Biochemist: The target is a DUF3861 family protein from Gammaproteobacteria.

Target sequence: MAKHNQYRVIVEQISDDNQAIKALSFEYEDREDLFKTIEAIGDHSEIDKGQAPRLTLALRLLGPMMMAERKHELFKDFIPHFKTFMQNLKSKVKSAKPAS

Starting minibinder sequence: DYGDVSVDQNDFDAYIEAEGDDDDTMIYFERSFVDDGDFSVKFYFADGSDEEYYFEDKDMDKFVDEVAKIAKKYGIKKAMKYVKEEYKKALNQ

Here is the predicted structure of the unmutated complex.
């Protein structure tokens, strides 16, 4: 099998004084280059560039988890809609990248 | 023929599923979002486990057609075996 990229996500709740109150972290694997994907979505999706990191991370975390659990009652009726969203997003990004 | 197999394909991904009571196996092909020409093939099994194989410099559309024909004629297990054999060949190049 090919190697996966290893990522660590760190989330901190911060106070009014910008101090960490609570934190968690977790690790995950993904074959896709997260940072290149963030750049492609930010540059070519017409979604606000500042939102690209949160959108991209959410999609890369949610997608594989749902497919692994595709029979779960929460996911089975949603997955076709998620696929449509992803197809539309990928198509929009692809059509905006004429020179690569 | 080994029973019903469904195939769905668009510009970015494809999947092949066995249709039946006890066979929740799916073969999922997905183009890399950023590395043009690359794609992954992921097997999703009924118990929630998965396996993943990555291909470079291979025509995904043609490969999907080949895998789908094997799945329709010989069943999804044989199609998965074919994918693994092709991955092993790619590693030896």
């Amino acid at each position: 099998m090919a190697k996966h990229n290893q990522y660590r996500v760190i989330v901190e709740q911060i106070s009014d004084d910008n101090q960490a109150i609570k934190a968690l972290s977790f690790e995950y694997e993904d074959r896709e280059d997260l940072f290149k994907t963030i750049e492609a979505i930010g540059d070519h999706s017409e979604i606000d560039k500042g939102q690209a990191p949160r959108l991209t991370l959410a999609l890369r975390l949610l997608g594989p988890m749902m497919m692994a659990e595709r029979k779960h009652e929460l996911f089975k009726d949603f997955i076709p809609h998620f696929k449509t969203f992803m197809q539309n997003l990928k198509s929009k990004v692809k059509s905006a990248k004429p020179a690569s | 023929d080994y029973g019903d197999v469904s195939v769905d394909q668009n510009d970015f991904d494809a999947y092949i599923e066995a249709e039946g009571d006890d066979d929740d196996t799916m073969i999922y092909f997905e183009r890399s979002f950023v590395d043009d020409g690359d794609f992954s093939v992921k097997f999703y099994f009924a118990d929630g486990s998965d396996e993943e194989y990555y291909f470079e410099d291979k025509d995904m559309d043609k490969f999907v057609d080949e895998v789908a024909k094997i799945a329709k004629k010989y069943g999804i297990k044989k199609a998965m075996k074919y994918v693994k054999e092709e991955y092993k060949k790619a590693l030896n190049q």

Structural biologist: All the structures and binding effects we discuss are computed predictions, not measurements.

Biochemist: What does M26L do in the binder's third strand?

Structural biologist: Predicted affinity increases, and this becomes the working design. Methionine lies against target M67 and R70, while leucine keeps only R70. Binder Y15 takes up contact with M67, and binder D13 loses its salt bridge to target K83. The shorter, less flexible leucine may fit better beside its neighbors.

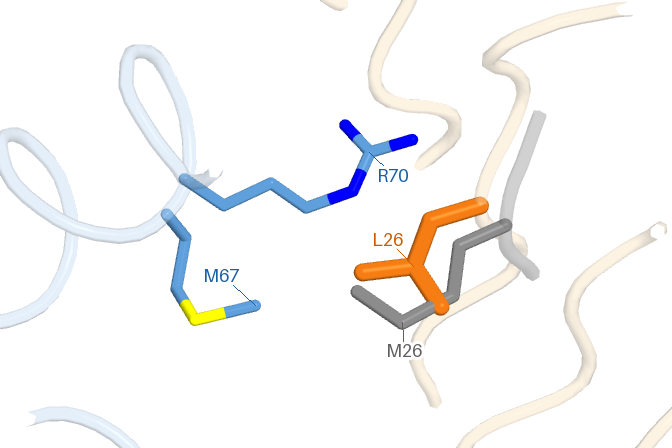
M26L with target M67 and R70, showing the old side chain in gray, the new one in orange and target residues in blue. These views use one predicted model apiece and draw its polar contacts as dashes; some don't hold up in repeat predictions, and the text doesn't count them.

Biochemist: What about E17D, in the second strand?

Structural biologist: Computed binding stays about level, so the swap is not kept. Glutamate forms salt bridges with target R70 and K71. Aspartate has the same charge on a shorter side chain and reaches only R70, which suggests that this link to K71 is dispensable.

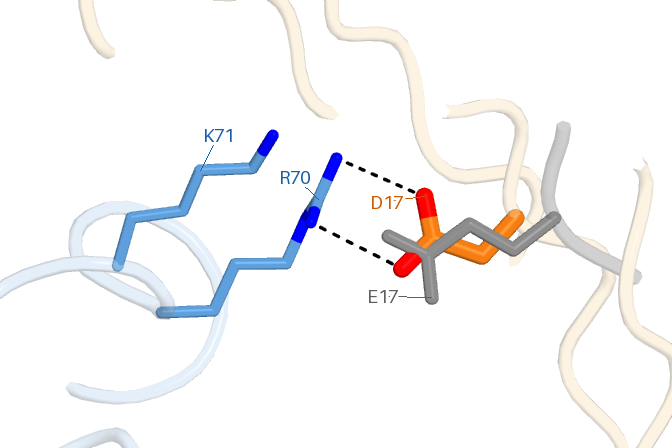
E17D with target R70 and K71.

Biochemist: How do the loop swaps E19D and F33L fare together?

Structural biologist: The design is predicted to bind more tightly, and both carry forward. Binder E19 has no stable partner, but D19 pairs with target K71. At binder position 33, leucine keeps the backbone hydrogen bond to target E32 and the contacts with K90 and V93. It gives up T37 and I41 but meets K94, adding a backbone hydrogen bond there. Either swap, or both, could account for the gain.

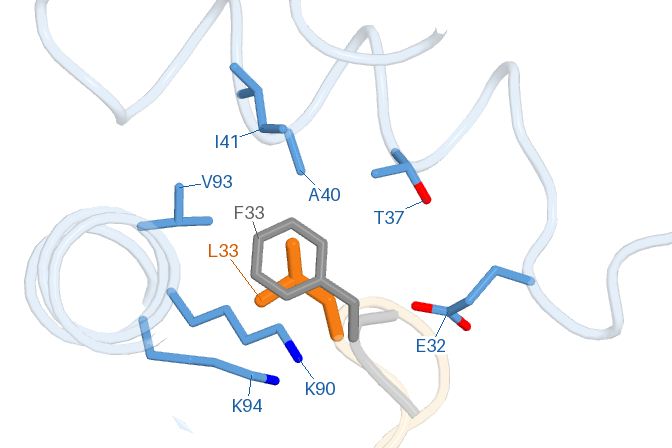
F33L with target E32, T37, A40, I41, K90, V93 and K94.

Biochemist: What happens with K42V, in the fourth strand?

Structural biologist: Computed binding goes down, so the lysine stays. It only grazes target P64, and valine makes no lasting contact with the target. That small difference does not explain the loss.

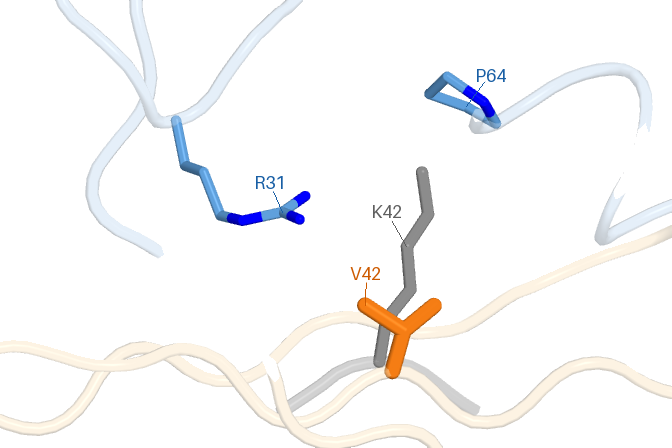
K42V with target R31 and P64.

Biochemist: And L33Y, back in the loop?

Structural biologist: Predicted affinity decreases, and the working design keeps leucine. Tyrosine rests against target E32, T37, I41 and K90, much as the original phenylalanine does, but leaves V93 and K94. Salt bridges from binder D35 to target K36 and from binder E52 to target R31 also disappear. A ring may seat this loop less favorably than leucine does.

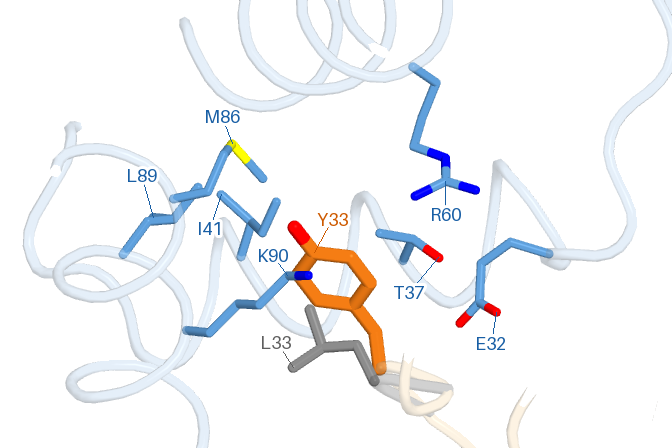
L33Y with target E32, T37, I41, R60, M86, L89 and K90.

Biochemist: What comes of D13Y, in the second strand?

Structural biologist: Computed binding goes down sharply, and the swap is dropped. In the working design, the aspartate forms a salt bridge with target K90; tyrosine lies against K83 instead. The binder shifts on the target, and its F12 leaves target K90, S91 and K94 for M86. Replacing a small acid with a bulky neutral ring seems to disturb the neighboring packing as well as the charge pair.

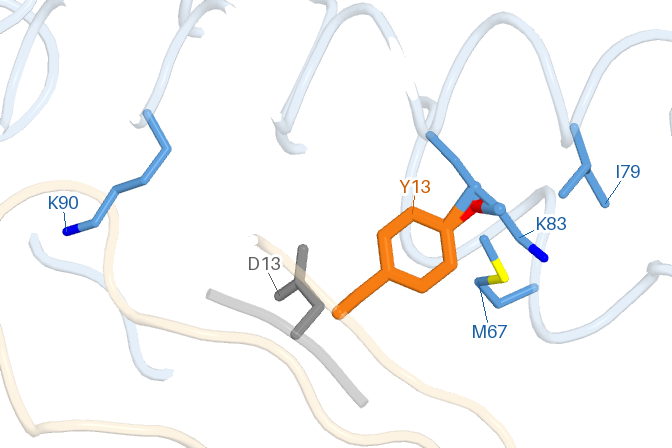
D13Y with target M67, I79, K83 and K90.

Biochemist: How about F12Y, in the adjoining loop?

Structural biologist: That design is predicted to bind far more weakly, so phenylalanine remains. Its ring sits against target K90, S91 and K94, whereas tyrosine moves to M86 and Q87. Binder D13 and E30 both lose their salt bridges to K90. Lysine has a long hydrocarbon stem that can support a nonpolar ring, and the added hydroxyl may be hard to accommodate there.

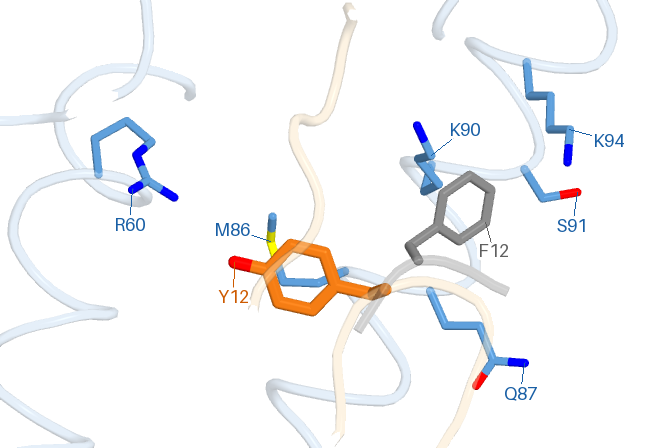
F12Y with target R60, M86, Q87, K90, S91 and K94.

Biochemist: What is the effect of Y54E, in the fifth strand?

Structural biologist: Predicted affinity hardly changes, and the working design stays as it is. Tyrosine contacts target R31, while glutamate contacts A2. Binder E52 also lets go of R31 and forms a hydrogen bond to target H4, and binder D24 gains contacts with target R70 and K71. The gains and losses may roughly cancel.

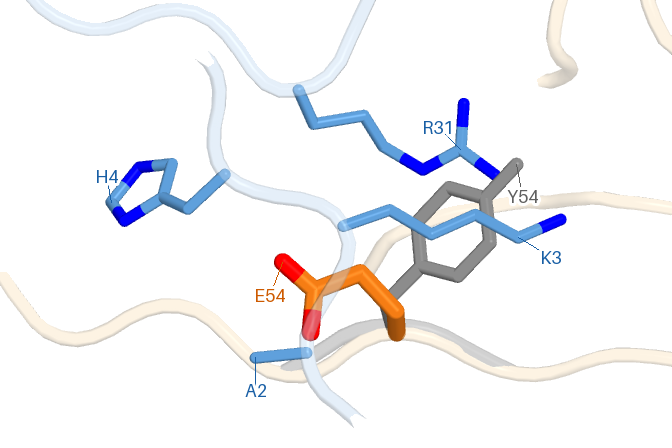
Y54E with target A2, K3, H4 and R31.

Biochemist: What does the loop swap F12Q give?

Structural biologist: A decrease in predicted affinity, so it is set aside. Glutamine touches target Q87 and K90 and hydrogen-bonds to K94, replacing the ring's packing along K90, S91 and K94. Binder D35 and D36 lose their salt bridges to target K36 and K94, respectively. The penalty is smaller than with tyrosine, perhaps because glutamine stays near the original site, though its hydrogen bond seems a poor substitute for the ring.

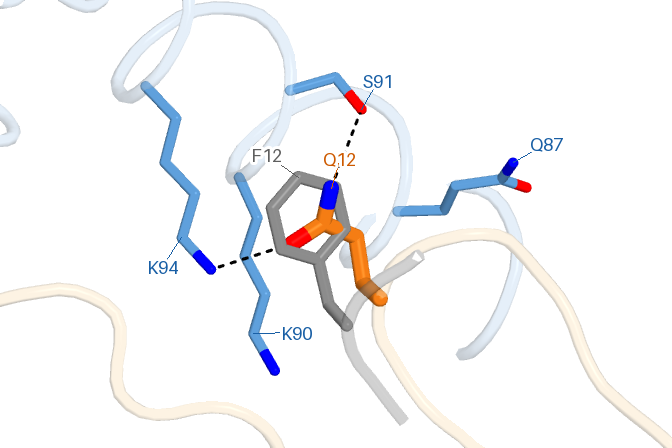
F12Q with target Q87, K90, S91 and K94.

Biochemist: And L26Y, in the third strand?

Structural biologist: Computed binding goes down a long way, and leucine is retained. Tyrosine keeps leucine's contact with target R70 and also presses against M67, forming a hydrogen bond to its backbone. But the binder settles differently, and its F12 comes away from target K90, S91 and K94. The larger side chain appears to gain local contacts at the expense of the overall fit.

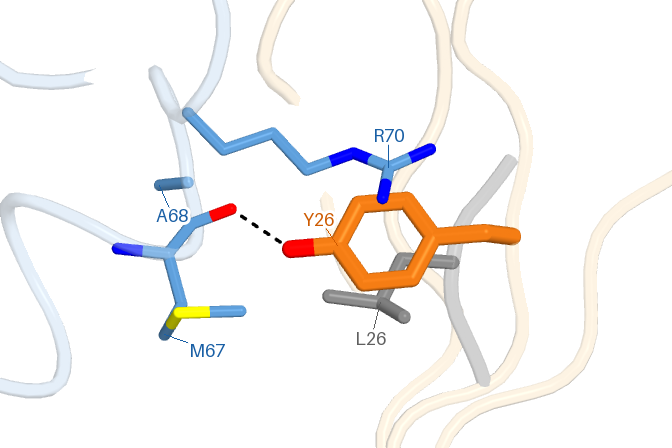
L26Y with target M67, A68 and R70.

Biochemist: What about Y15D in the second strand, combined with L33A in the loop?

Structural biologist: Predicted affinity decreases greatly, and neither is kept. Binder Y15 lies against target M67 and K83, while aspartate offers only a salt bridge to K83. Alanine preserves the backbone hydrogen bond to target E32 but loses leucine's contacts with K90, V93 and K94. Both swaps remove nonpolar surface, a plausible cause, although the trial cannot divide the loss between them.

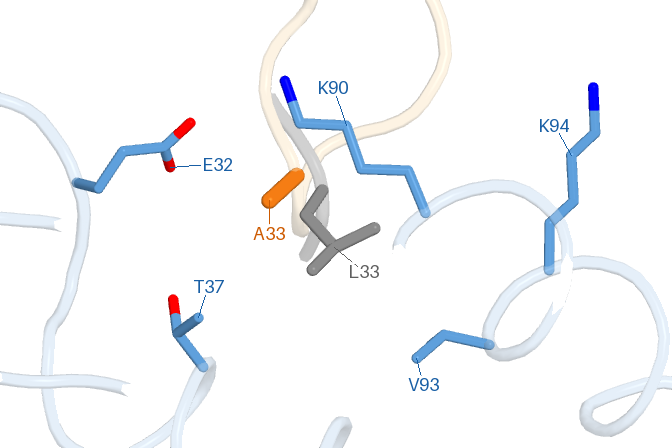
L33A with target E32, T37, K90, V93 and K94.

Biochemist: How does Y28H, in the third strand, turn out?

Structural biologist: Computed binding goes up, and histidine joins the working design. Tyrosine only brushes target K90, and histidine has no persistent target contact. Elsewhere, binder Y44 gains contact with target P64, while binder L91 loses target M1. A smaller ring might let the sheet settle more closely, but the contacts give no clear explanation.

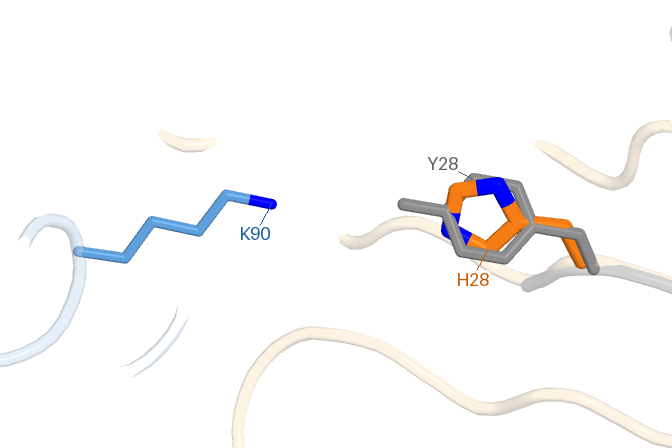
Y28H with target K90.

Biochemist: What follows from E52T, in the fifth strand?

Structural biologist: The design is predicted to bind about as well as before, so glutamate stays. It engages target R31 through a salt bridge, a backbone hydrogen bond and side-chain packing, whereas threonine scarcely reaches R31. Those interactions apparently add little net benefit, perhaps because pairing charges also means stripping water from them.

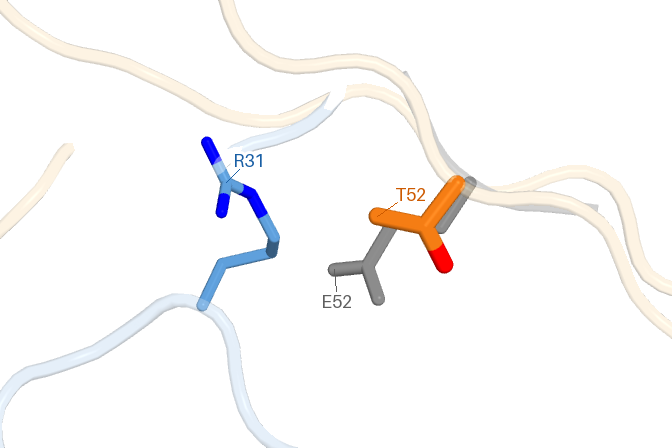
E52T with target R31.

Biochemist: And E30A in the third strand, together with E52R in the fifth?

Structural biologist: Computed binding goes down steeply, and both are discarded. Alanine removes binder E30's salt bridges to target R60 and K90. Arginine at binder position 52 still touches target R31 and gains a salt bridge to target E29, but it puts a positive charge beside R31 where glutamate offers a negative one. Lost attraction and new repulsion could both contribute.

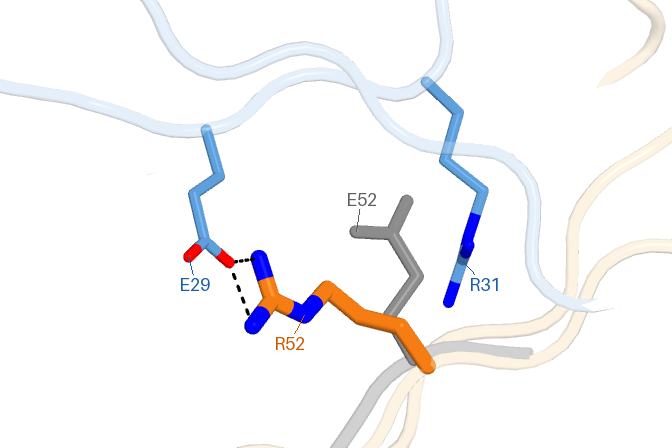
E52R with target E29 and R31.

Biochemist: What do D13R and S40T do, in the second and fourth strands?

Structural biologist: This design is predicted to bind much more weakly, so neither carries forward. Arginine loses the aspartate's salt bridge to target K90 and only skims K83. Threonine makes fuller contact with target R31 than serine does. Reversing the charge near the target's lysines is a likely cause, consistent with D13Y, but it is not separated from S40T here.

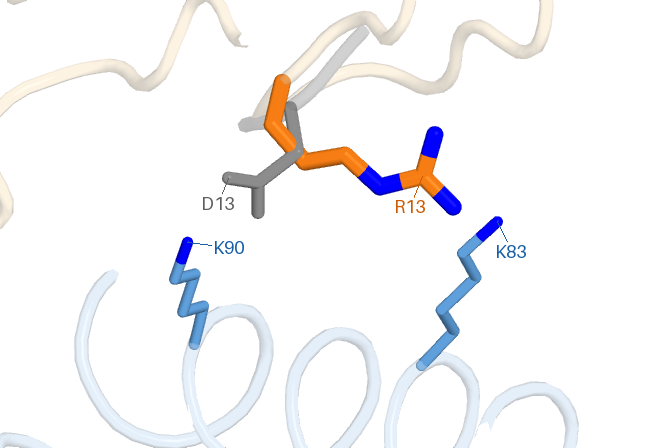
D13R with target K83 and K90.

Biochemist: How does E30F fare, in the third strand?

Structural biologist: Predicted affinity decreases, and glutamate is kept. The salt bridges to target R60 and K90 vanish, and phenylalanine finds no stable partner. Binder Y44 also loses target P64, and binder E52 loses its salt bridge to target R31. Since this swap comes alone, it is more direct evidence that an acid suits this position.

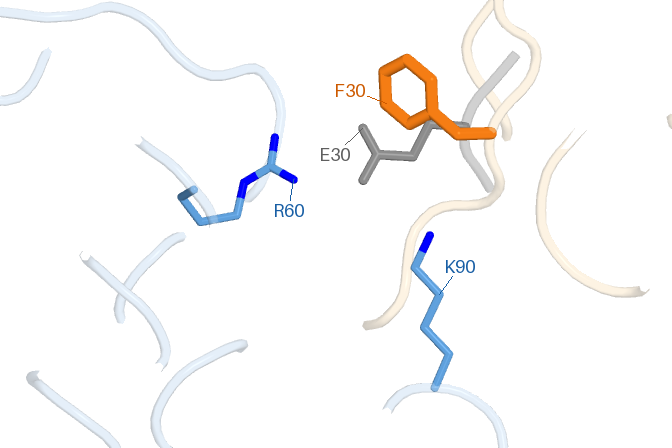
E30F with target R60 and K90.

Biochemist: What about T25Y, in the loop before the third strand?

Structural biologist: Computed binding is essentially unchanged, and the swap is not adopted. Threonine and tyrosine both make only glancing contact with target R70. Binder D24 gains packing against target K71, with no evident benefit.

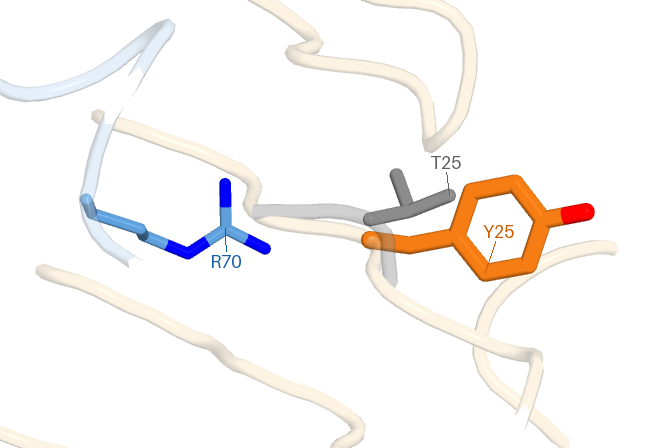
T25Y with target R70.

Biochemist: Which design comes out best overall?

Structural biologist: The one carrying E19D, M26L, Y28H and F33L. It is predicted to bind far more tightly than the starting design, and its interface is modelled with confidence.

Final sequence: DYGDVSVDQNDFDAYIEADGDDDDTLIHFERSLVDDGDFSVKFYFADGSDEEYYFEDKDMDKFVDEVAKIAKKYGIKKAMKYVKEEYKKALNQ

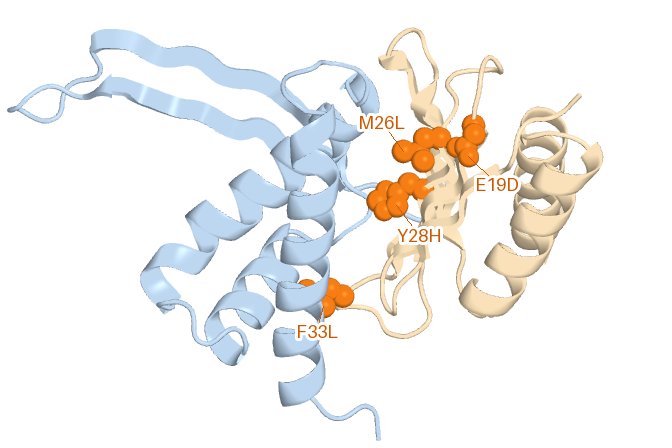
The whole final complex, with the target in pale blue, the binder in pale orange and side chains that differ from the start as orange spheres.

Biochemist: So what does this target want from a binder?

Structural biologist: The predictions favor an acidic binder face with closely fitted nonpolar side chains. The best-supported acids are binder D13, paired with target K90, and binder E30, paired with target R60 and K90. Around them, binder D8, E17, D24, D35 and D36 meet other target lysines and arginines.

For packing, they favor phenylalanine at binder position 12 against target K90, S91 and K94, leucine at 33 against K90 and V93, and leucine at 26, which touches both M67 and R70 in the final design. Binder Y15 and Y44 also cover target M67. Histidine is preferred to tyrosine at binder position 28, and lysine to valine at 42, for reasons the contacts leave unclear. Binder positions 17, 25, 52 and 54 each tolerate the single swap tried alone there.

The predictions argue against tyrosine at binder positions 12, 26 and 33, glutamine at 12, replacing the acids at 13 or 30, and shrinking 15 and 33 together. Above all, they favor keeping binder F12 and its neighboring acids seated around target K90, even when a swap offers new contacts elsewhere.